Substitutions in a nanobody designed against FlaF

The target was the flagellar protein FlaF from Roseospira, possibly a single domain of it: MTPDDASRPTPPSTAEDDATALARVAVVLSSARESGDPVALDSALDLNLYLWVGIRTLVRRPDNALPPEVKDNLLHLSAYVARKCVHERATLDDADIGTLINANLQIAEGLLEGQLGAASAPV

The starting binder was a nanobody of 116 residues: EVQLQASGGGLVQAGGSLRLSCAASRSDIVFIGMGWYRQAPGKQRELVASIIIDGTANYPDSVKGRFAISRDNAENTVYLQMNSLKPEDTAVYYCNTRGLLVRDFWGQGTQVTVSS

Predicted structure:
């Protein structure tokens, strides 16, 4: 066995991969909202929670190179998502769902534009 | 582009109240944080109140218990309720928002004058 065995872990996701996941979940949320189907909405909220628990885990890794302000913002946003998708699910209104959708899209856009890596001094 | 429109300033006697509001021009932008700062003549701008999207609010000791910040996500508006106003609260008050991408937006200032 060599130390450089080709059977290494799955490569880290790219900004494009992360942006696609965020945008896909935003579409699922939007479709569920428009459908009026409570089962579809429950599934979409579970999916969004799963995504943001994953984001929180990645942001908390010691080797995460994101700027501290960006990490802090993402942690606060993950707390908001958990509050809405778990603790306040029964009382969500249309504005809350809109906020969840728009947050995903804005983070996805930032990843594609490279803005998450230059929080304090964009050029 | 996001524009912030602040209003609610004016002249009030000590002990009085004012309510400031600041509305963003775009309802589809999610702000991670919203806040109010103030600047008196010859002084540095200082934080007066902040509220983040998870509901956490923060105040310096000089206004704690007298000022209350709130936000309305549907209107994309932040409010500052100022009670028990003192002459030392006289300043230009600025609203500030921070987008999810750590980009700050600032409103025009609104003058608050507290007479003794």
């Amino acid at each position: 066995m060599t130390p450089d065995d080709a059977s290494r872990p799955t490569p880290p996701s790219t900004a494009e991969d992360d942006a696609t996941a965020l945008a896909r979940v935003a579409v699922v949320l939007s479709s569920a909202r428009e459908s009026g189907d409570p089962v579809a909405l429950d599934s979409a909220l579970d999916l969004n929670l799963y995504l943001w628990v994953g984001i929180r885990t990645l942001v908390r890794r010691p080797d995460n190179a994101l700027p501290p302000e960006v990490k802090d913002n993402l942690l606060h946003l993950s707390a908001y998502v958990a509050r809405k998708c778990v603790h306040e699910r029964a009382t969500l209104d249309d504005a809350d769902i809109g906020t969840l959708i728009n947050a995903n899209l804005q983070i996805a856009e930032g990843l594609l534009e490279g803005q998450l890596g230059a929080a304090s001094a964009p050029v | 582009e996001v524009q912030l429109q602040a209003s609610g300033g004016g002249l009030v006697q000590a002990g009085g109240s004012l309510r400031l509001s600041c509305a963003a021009s775009r309802s589809d932008i999610v702000f991670i944080g919203m806040g109010w700062y103030r600047q008196a003549p010859g002084k540095q701008r200082e934080l007066v109140a902040s509220i983040i999207i998870d509901g956490t609010a923060n105040y310096p000791d000089s206004v704690k218990g007298r000022f209350a910040i709130s936000r309305d996500n549907a209107e994309n508006t932040v409010y500052l309720q100022m009670n028990s106003l003192k002459p030392e609260d006289t300043a230009v008050y600025y609203c500030n928002t921070r987008g999810l991408l750590v980009r700050d937006f600032w409103g025009q200032g609104t003058q608050v004058t507290v007479s003794s």

The site lay on FlaF's helices, from Glu69 to Arg83 and from Ala95 to Glu113, and mixed hydrophobic side chains with polar and charged ones. All structures and binding changes here were predicted by computation, not observed. Residues are numbered sequentially along each chain, without an antibody numbering scheme.

Each mutant was built on and compared with the reference, the best design so far. At first this was the starting nanobody, which could not be placed reliably on FlaF, so its residues had no known contacts.

The first mutant modified the binder through I53V, removing a methyl group in CDR2, and predicted affinity fell. Its placement was also uncertain, so no contact explained the loss.

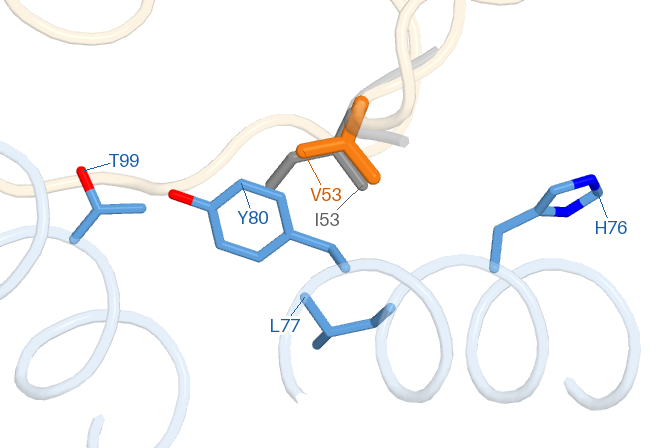
I53V near FlaF's His76, Leu77 and Tyr80, with the old side chain gray, the new one orange and target residues blue. These views use one predicted model apiece and draw its polar contacts as dashes; some don't hold up in repeat predictions, and the text doesn't count them.

Under I53V/G55S, which also replaced a flexible CDR2 glycine with serine, computed affinity moved downward. No dependable binding mode emerged, and the serine's own effect was unclear.

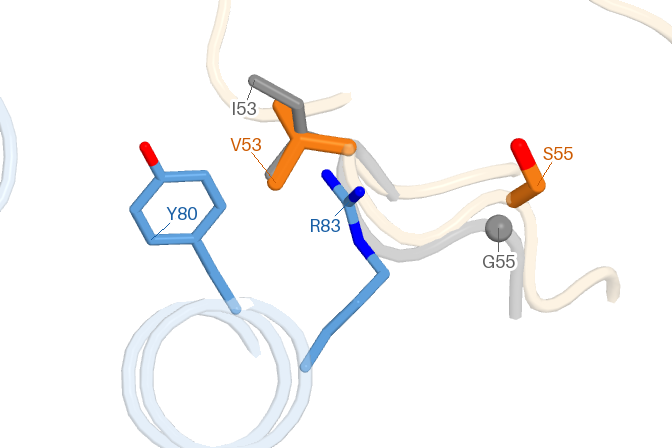
I53V/G55S near FlaF's Tyr80 and Arg83, with the old binder laid onto the new pose.

Following I53R, which put a long, positive side chain at the same CDR2 position, the binder was predicted to bind more weakly. The complex remained unresolved, and Ile53 stayed.

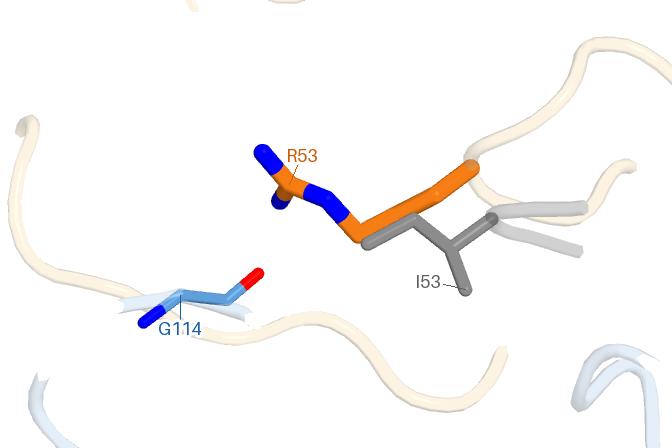
I53R near FlaF's Gly114, with the old binder laid onto the new pose.

L101A cut a CDR3 leucine back to a methyl group, and modelled affinity fell. There was still no trustworthy interface in which to look for a cause.

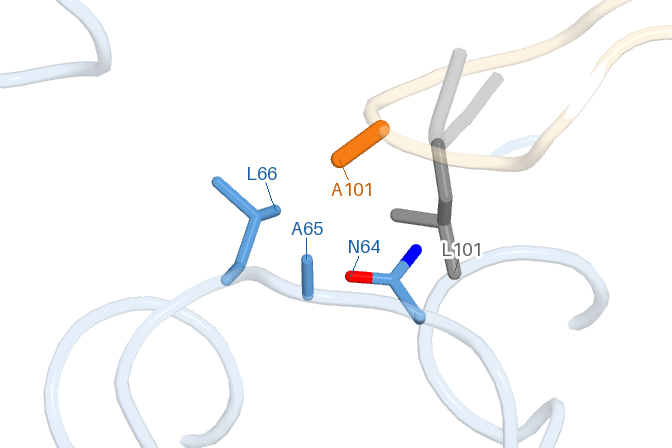
L101A near FlaF's Asn64, Ala65 and Leu66, with the old binder laid onto the new pose.

Under D28I, which traded a negative charge in CDR1 for a hydrophobic branch, expected affinity declined. The extra hydrophobic surface did not settle the nanobody onto a site.

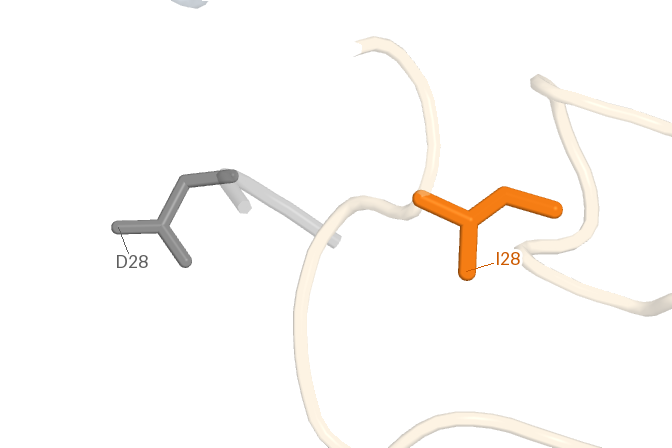
D28I, with the old binder laid onto the new pose and no target residue close enough to draw.

Following R98N, which removed a positive charge at the base of CDR3, predicted binding was weaker. The arginine's role could not be read from such uncertain structures.

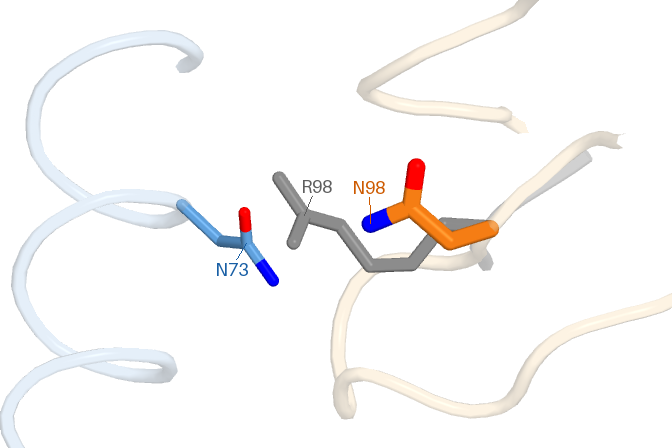
R98N near FlaF's Asn73.

V30L lengthened a hydrophobic side chain in CDR1, and computed affinity dropped. This mutant also lacked a reliable position on FlaF.

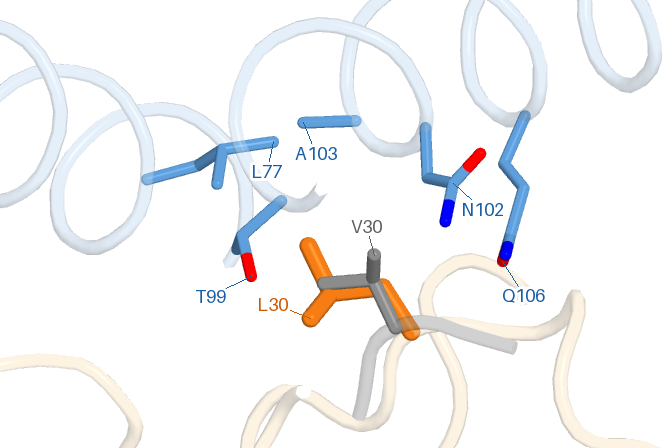
V30L near FlaF's Asn102, Ala103 and Gln106.

Under L101S/V102I, which made one CDR3 residue small and polar and enlarged its neighbor, modelled affinity went down. With no defined interface, neither substitution could be singled out.

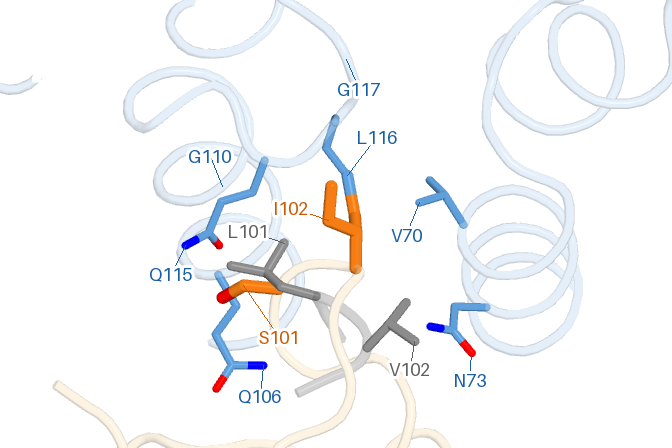
L101S/V102I near FlaF's Val70, Asn73, Gln106 and Gly110.

Following L101D, which brought a negative charge into CDR3, the binder was expected to bind more weakly. Its contacts were again unknown, and the starting sequence remained the reference.

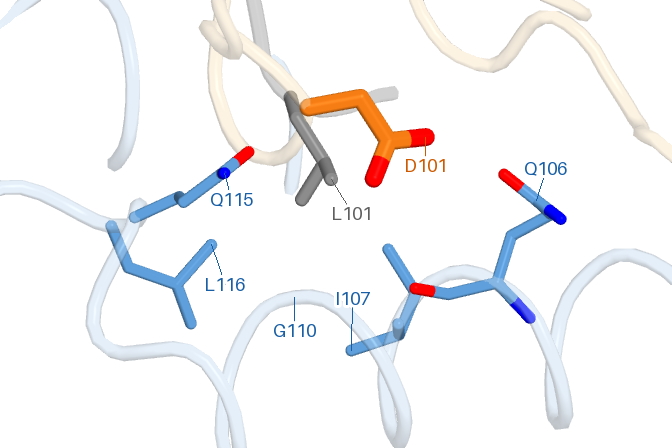
L101D near FlaF's Gln106, Ile107 and Gly110.

I52Y/L100W replaced aliphatic residues with aromatic ones in CDR2 and CDR3, and predicted affinity rose sharply. The nanobody now had a well-defined position. Its Tyr52 lay against FlaF's Asp72, Asn73 and His76, while Trp100 rested on FlaF's Val70, Ile107 and Gly110.

Tyrosine offers a ring and a hydroxyl, a plausible match for a polar patch. Tryptophan's broad face probably suited the hydrophobic patch, where glycine's lack of a side chain leaves room on the helix. The gain belonged to the pair, and this mutant became the reference.

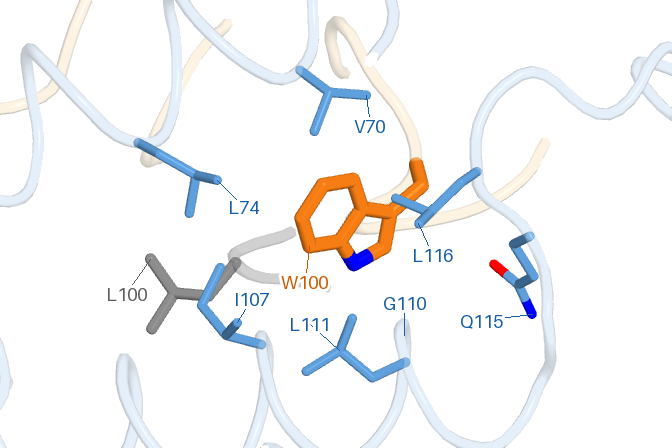
L100W near FlaF's Val70, Leu74, Ile107, Gly110 and Leu111, with the old binder laid onto the new pose.

T56Q lengthened a polar CDR2 residue that touched FlaF's His76. Computed affinity barely moved. Glutamine met the same histidine, so its extra reach apparently added little, and the reference kept threonine.

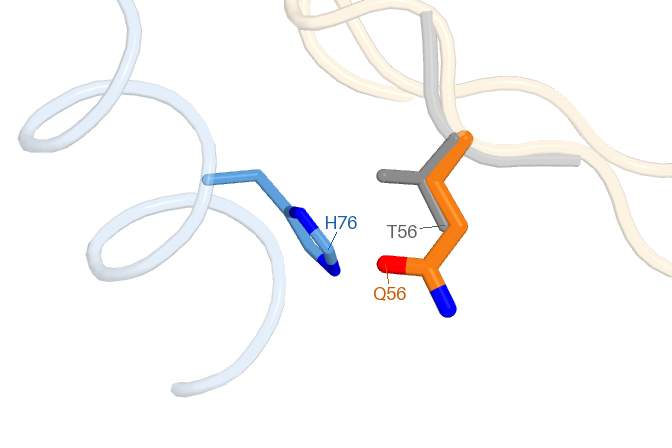
T56Q near FlaF's His76.

I32A/Y52K changed CDR1's Ile32, which contacted FlaF's Asn73, Leu77 and Ile107, along with Tyr52, which lay against Asp72, Asn73 and His76. The mutant was predicted to bind far more weakly and could no longer be placed reliably. Losing hydrophobic bulk and an aromatic ring together probably removed too much fitted surface, and the pair was discarded.

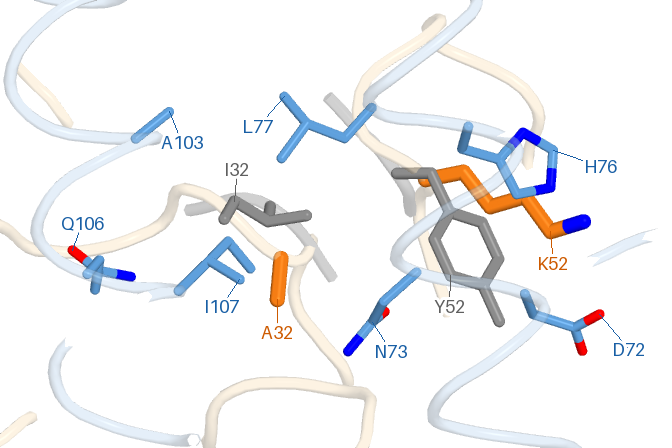
I32A/Y52K near FlaF's Asp72, Asn73, His76, Leu77 and Ile107, with the mutant laid onto the earlier design's pose.

L101R replaced a CDR3 leucine that only grazed FlaF's Gln106, and modelled affinity rose. Arginine lay against the target's Gly110, hydrogen-bonded to its backbone and formed a salt bridge with Glu113. A long, positive side chain plausibly suited this acidic edge. Alanine, serine and aspartate offer neither that reach nor that charge, though they had been tried before the interface was defined.

The nanobody also shifted. Its Tyr52 gave up packing with FlaF's Asp72 and Asn73 but hydrogen-bonded to Asp72, and its Ile32 lost touch with Ile107. Backbone hydrogen bonds appeared from binder Asp28 to target Asn102 and from binder Trp100 to target Asn73. Some of the gain may have come from this reseating. L101R joined the reference.

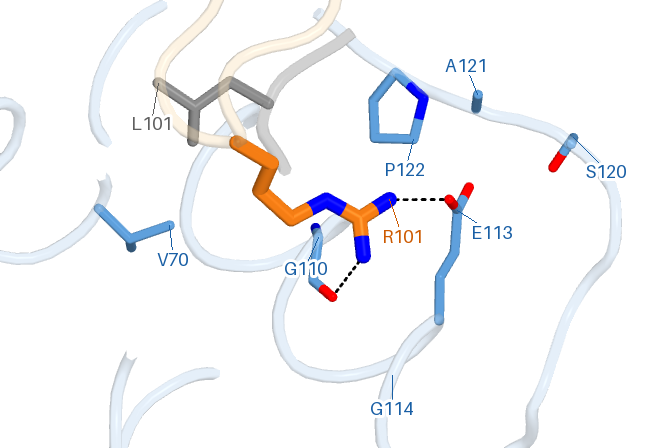
L101R near FlaF's Gly110, Glu113 and Gly114.

I32L/Y52T altered Ile32, now against FlaF's Asn73 and Leu77, and Tyr52, which bonded to Asp72 and leaned on His76. Expected affinity moved steeply downward, and the binding mode became uncertain. Threonine keeps a hydroxyl but is probably too short to do tyrosine's job, although the leucine may also have contributed. Neither was kept.

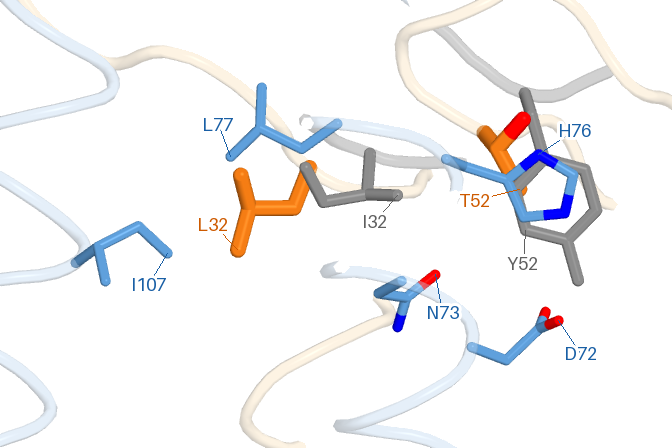
I32L/Y52T near FlaF's Asp72, Asn73, His76 and Leu77.

Following A57T, at a CDR2 position with no stable target contact, predicted binding was weaker. Threonine found no lasting partner either, but the nanobody moved. Its Ile32 regained FlaF's Ile107, while its Asp28 lost the bond to Asn102, Asp54 left Ala79 and Trp100 left Leu74. The branched side chain may have acted indirectly by disturbing the loop. Ala57 stayed.

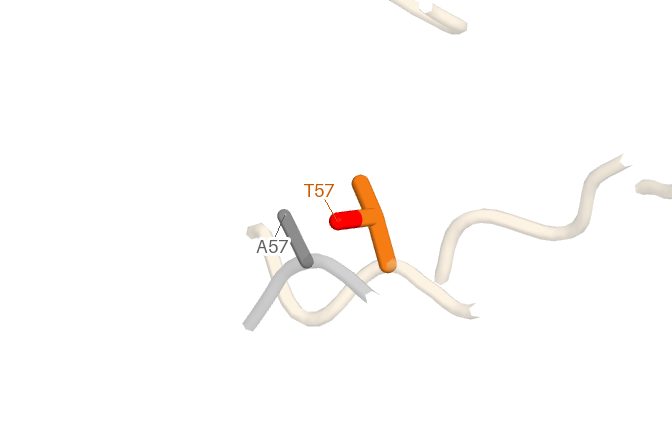
A57T, with no target residue close enough to draw.

G99T added a side chain to a CDR3 glycine that just brushed FlaF's Asn73, and computed affinity rose. Threonine made only faint contact with the target's Asn73 and Gln106, too little to explain the gain. It may have restricted the backbone next to Trp100, helping to hold the ring in place. G99T was carried into the reference.

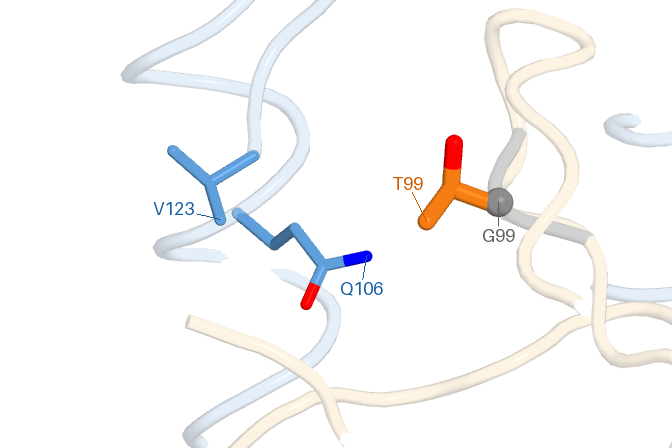
G99T near FlaF's Gln106 and Val123.

W100I replaced the tryptophan that covered FlaF's Val70, Leu74, Ile107, Gly110 and Leu111 and made a backbone hydrogen bond to Asn73. Modelled affinity moved downward. Isoleucine reached only Leu77 and Ile107, and the bond was gone. New links from binder Val30 to target Gln106, and from binder Arg101 to target Glu109 and Gln115, did not make up the difference. Like the original leucine, isoleucine was probably too small to span this patch, so Trp100 remained.

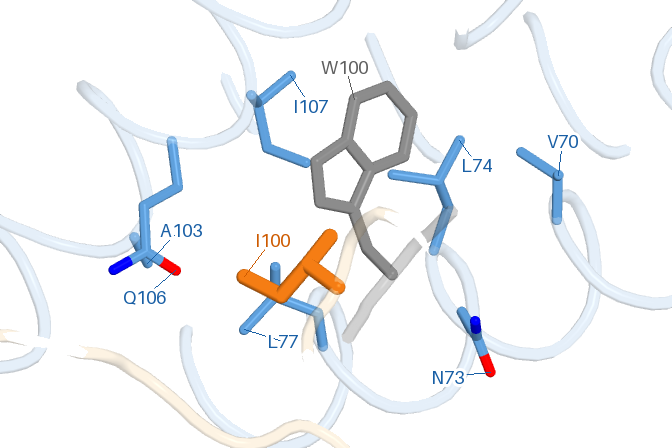
W100I near FlaF's Val70, Leu74, Leu77 and Ile107.

I32L/Y52K changed Ile32, in contact with FlaF's Asn73 and Leu77, and Tyr52, the partner of Asp72 and His76. The mutant was predicted to bind more weakly. Leucine kept isoleucine's partners, lysine touched His76 and formed a salt bridge with Asp72, and the binder's Thr99 picked up FlaF's Val123. A flexible lysine may have been a poor substitute for a rigid ring even with its charge paired, but leucine's different branching could also have mattered. The reference was unchanged.

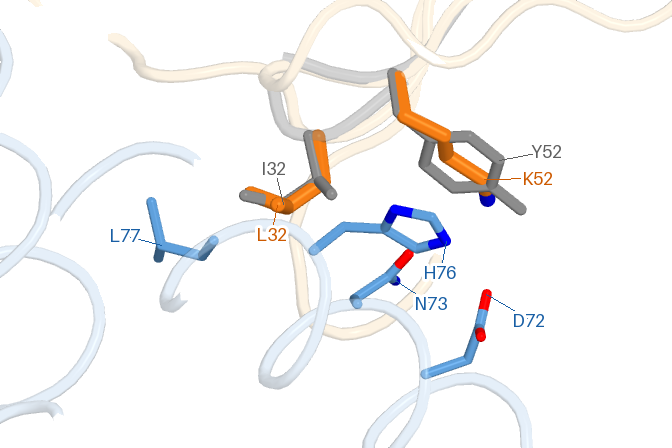
I32L/Y52K near FlaF's Asp72, Asn73, His76 and Leu77.

F105Y added a hydroxyl to a CDR3 phenylalanine that had no consistent contact with FlaF. Computed affinity held roughly steady. Tyrosine also stayed out of lasting contact, which probably explained the indifference, although the binder's Trp100 gained a hydrogen bond to the backbone of FlaF's Gln106. It was not adopted.

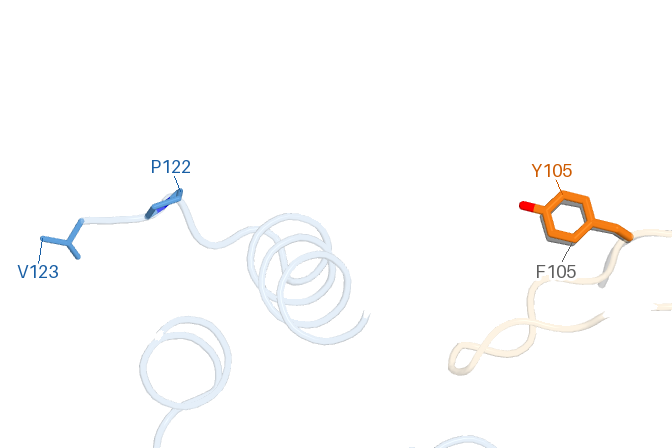
F105Y near FlaF's Pro122 and Val123.

The best design overall carried I52Y/G99T/L100W/L101R, had a confidently modelled interface, and was predicted to bind far more strongly than the start: EVQLQASGGGLVQAGGSLRLSCAASRSDIVFIGMGWYRQAPGKQRELVASIYIDGTANYPDSVKGRFAISRDNAENTVYLQMNSLKPEDTAVYYCNTRTWRVRDFWGQGTQVTVSS

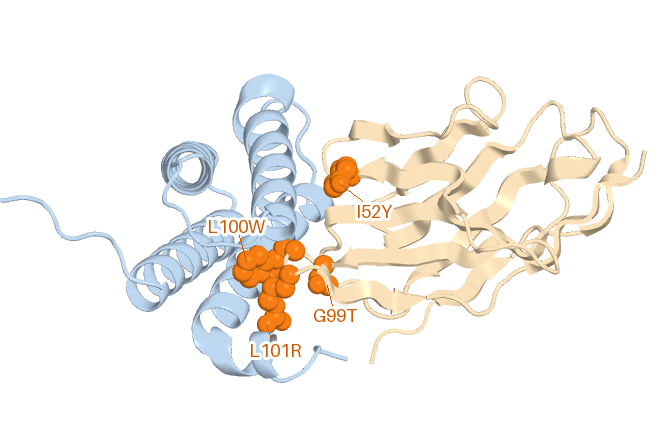
The final complex, with FlaF pale blue, the nanobody pale orange and the side chains that differ from the start as orange spheres.

Against this target, the predictions favored two aromatic anchors on the binder. Position 100 did best with tryptophan, wide enough to cover FlaF's Val70, Leu74, Ile107, Gly110 and Leu111. Position 52 did best with tyrosine, leaning on His76 and hydrogen-bonding to Asp72, though it was never changed alone. They also favored threonine over glycine at 99 and a long, positive arginine at 101. That arginine's only steady contact in the final model was with FlaF's Gly110, so its salt bridge was a less secure feature.

Original residues supplied the rest of the interface. The binder's hydrophobic Val30 met FlaF's Asn102 and Ala103 and made a backbone hydrogen bond to Gln106. Its Ile32 and Ile53 shared the target's Leu77, with Ile53 also against Tyr80. Its polar Asp54 hydrogen-bonded to FlaF's His76 and, through the backbone, to Arg83. At the edges, binder Thr56 touched His76 and binder Val102 touched Glu69.

The predictions argued against a smaller aliphatic residue at 100, against replacing Ile32 and Tyr52 together, and against threonine at 57, even though that position made no steady contact. Extra polar reach at 56 or 105 brought no clear predicted benefit.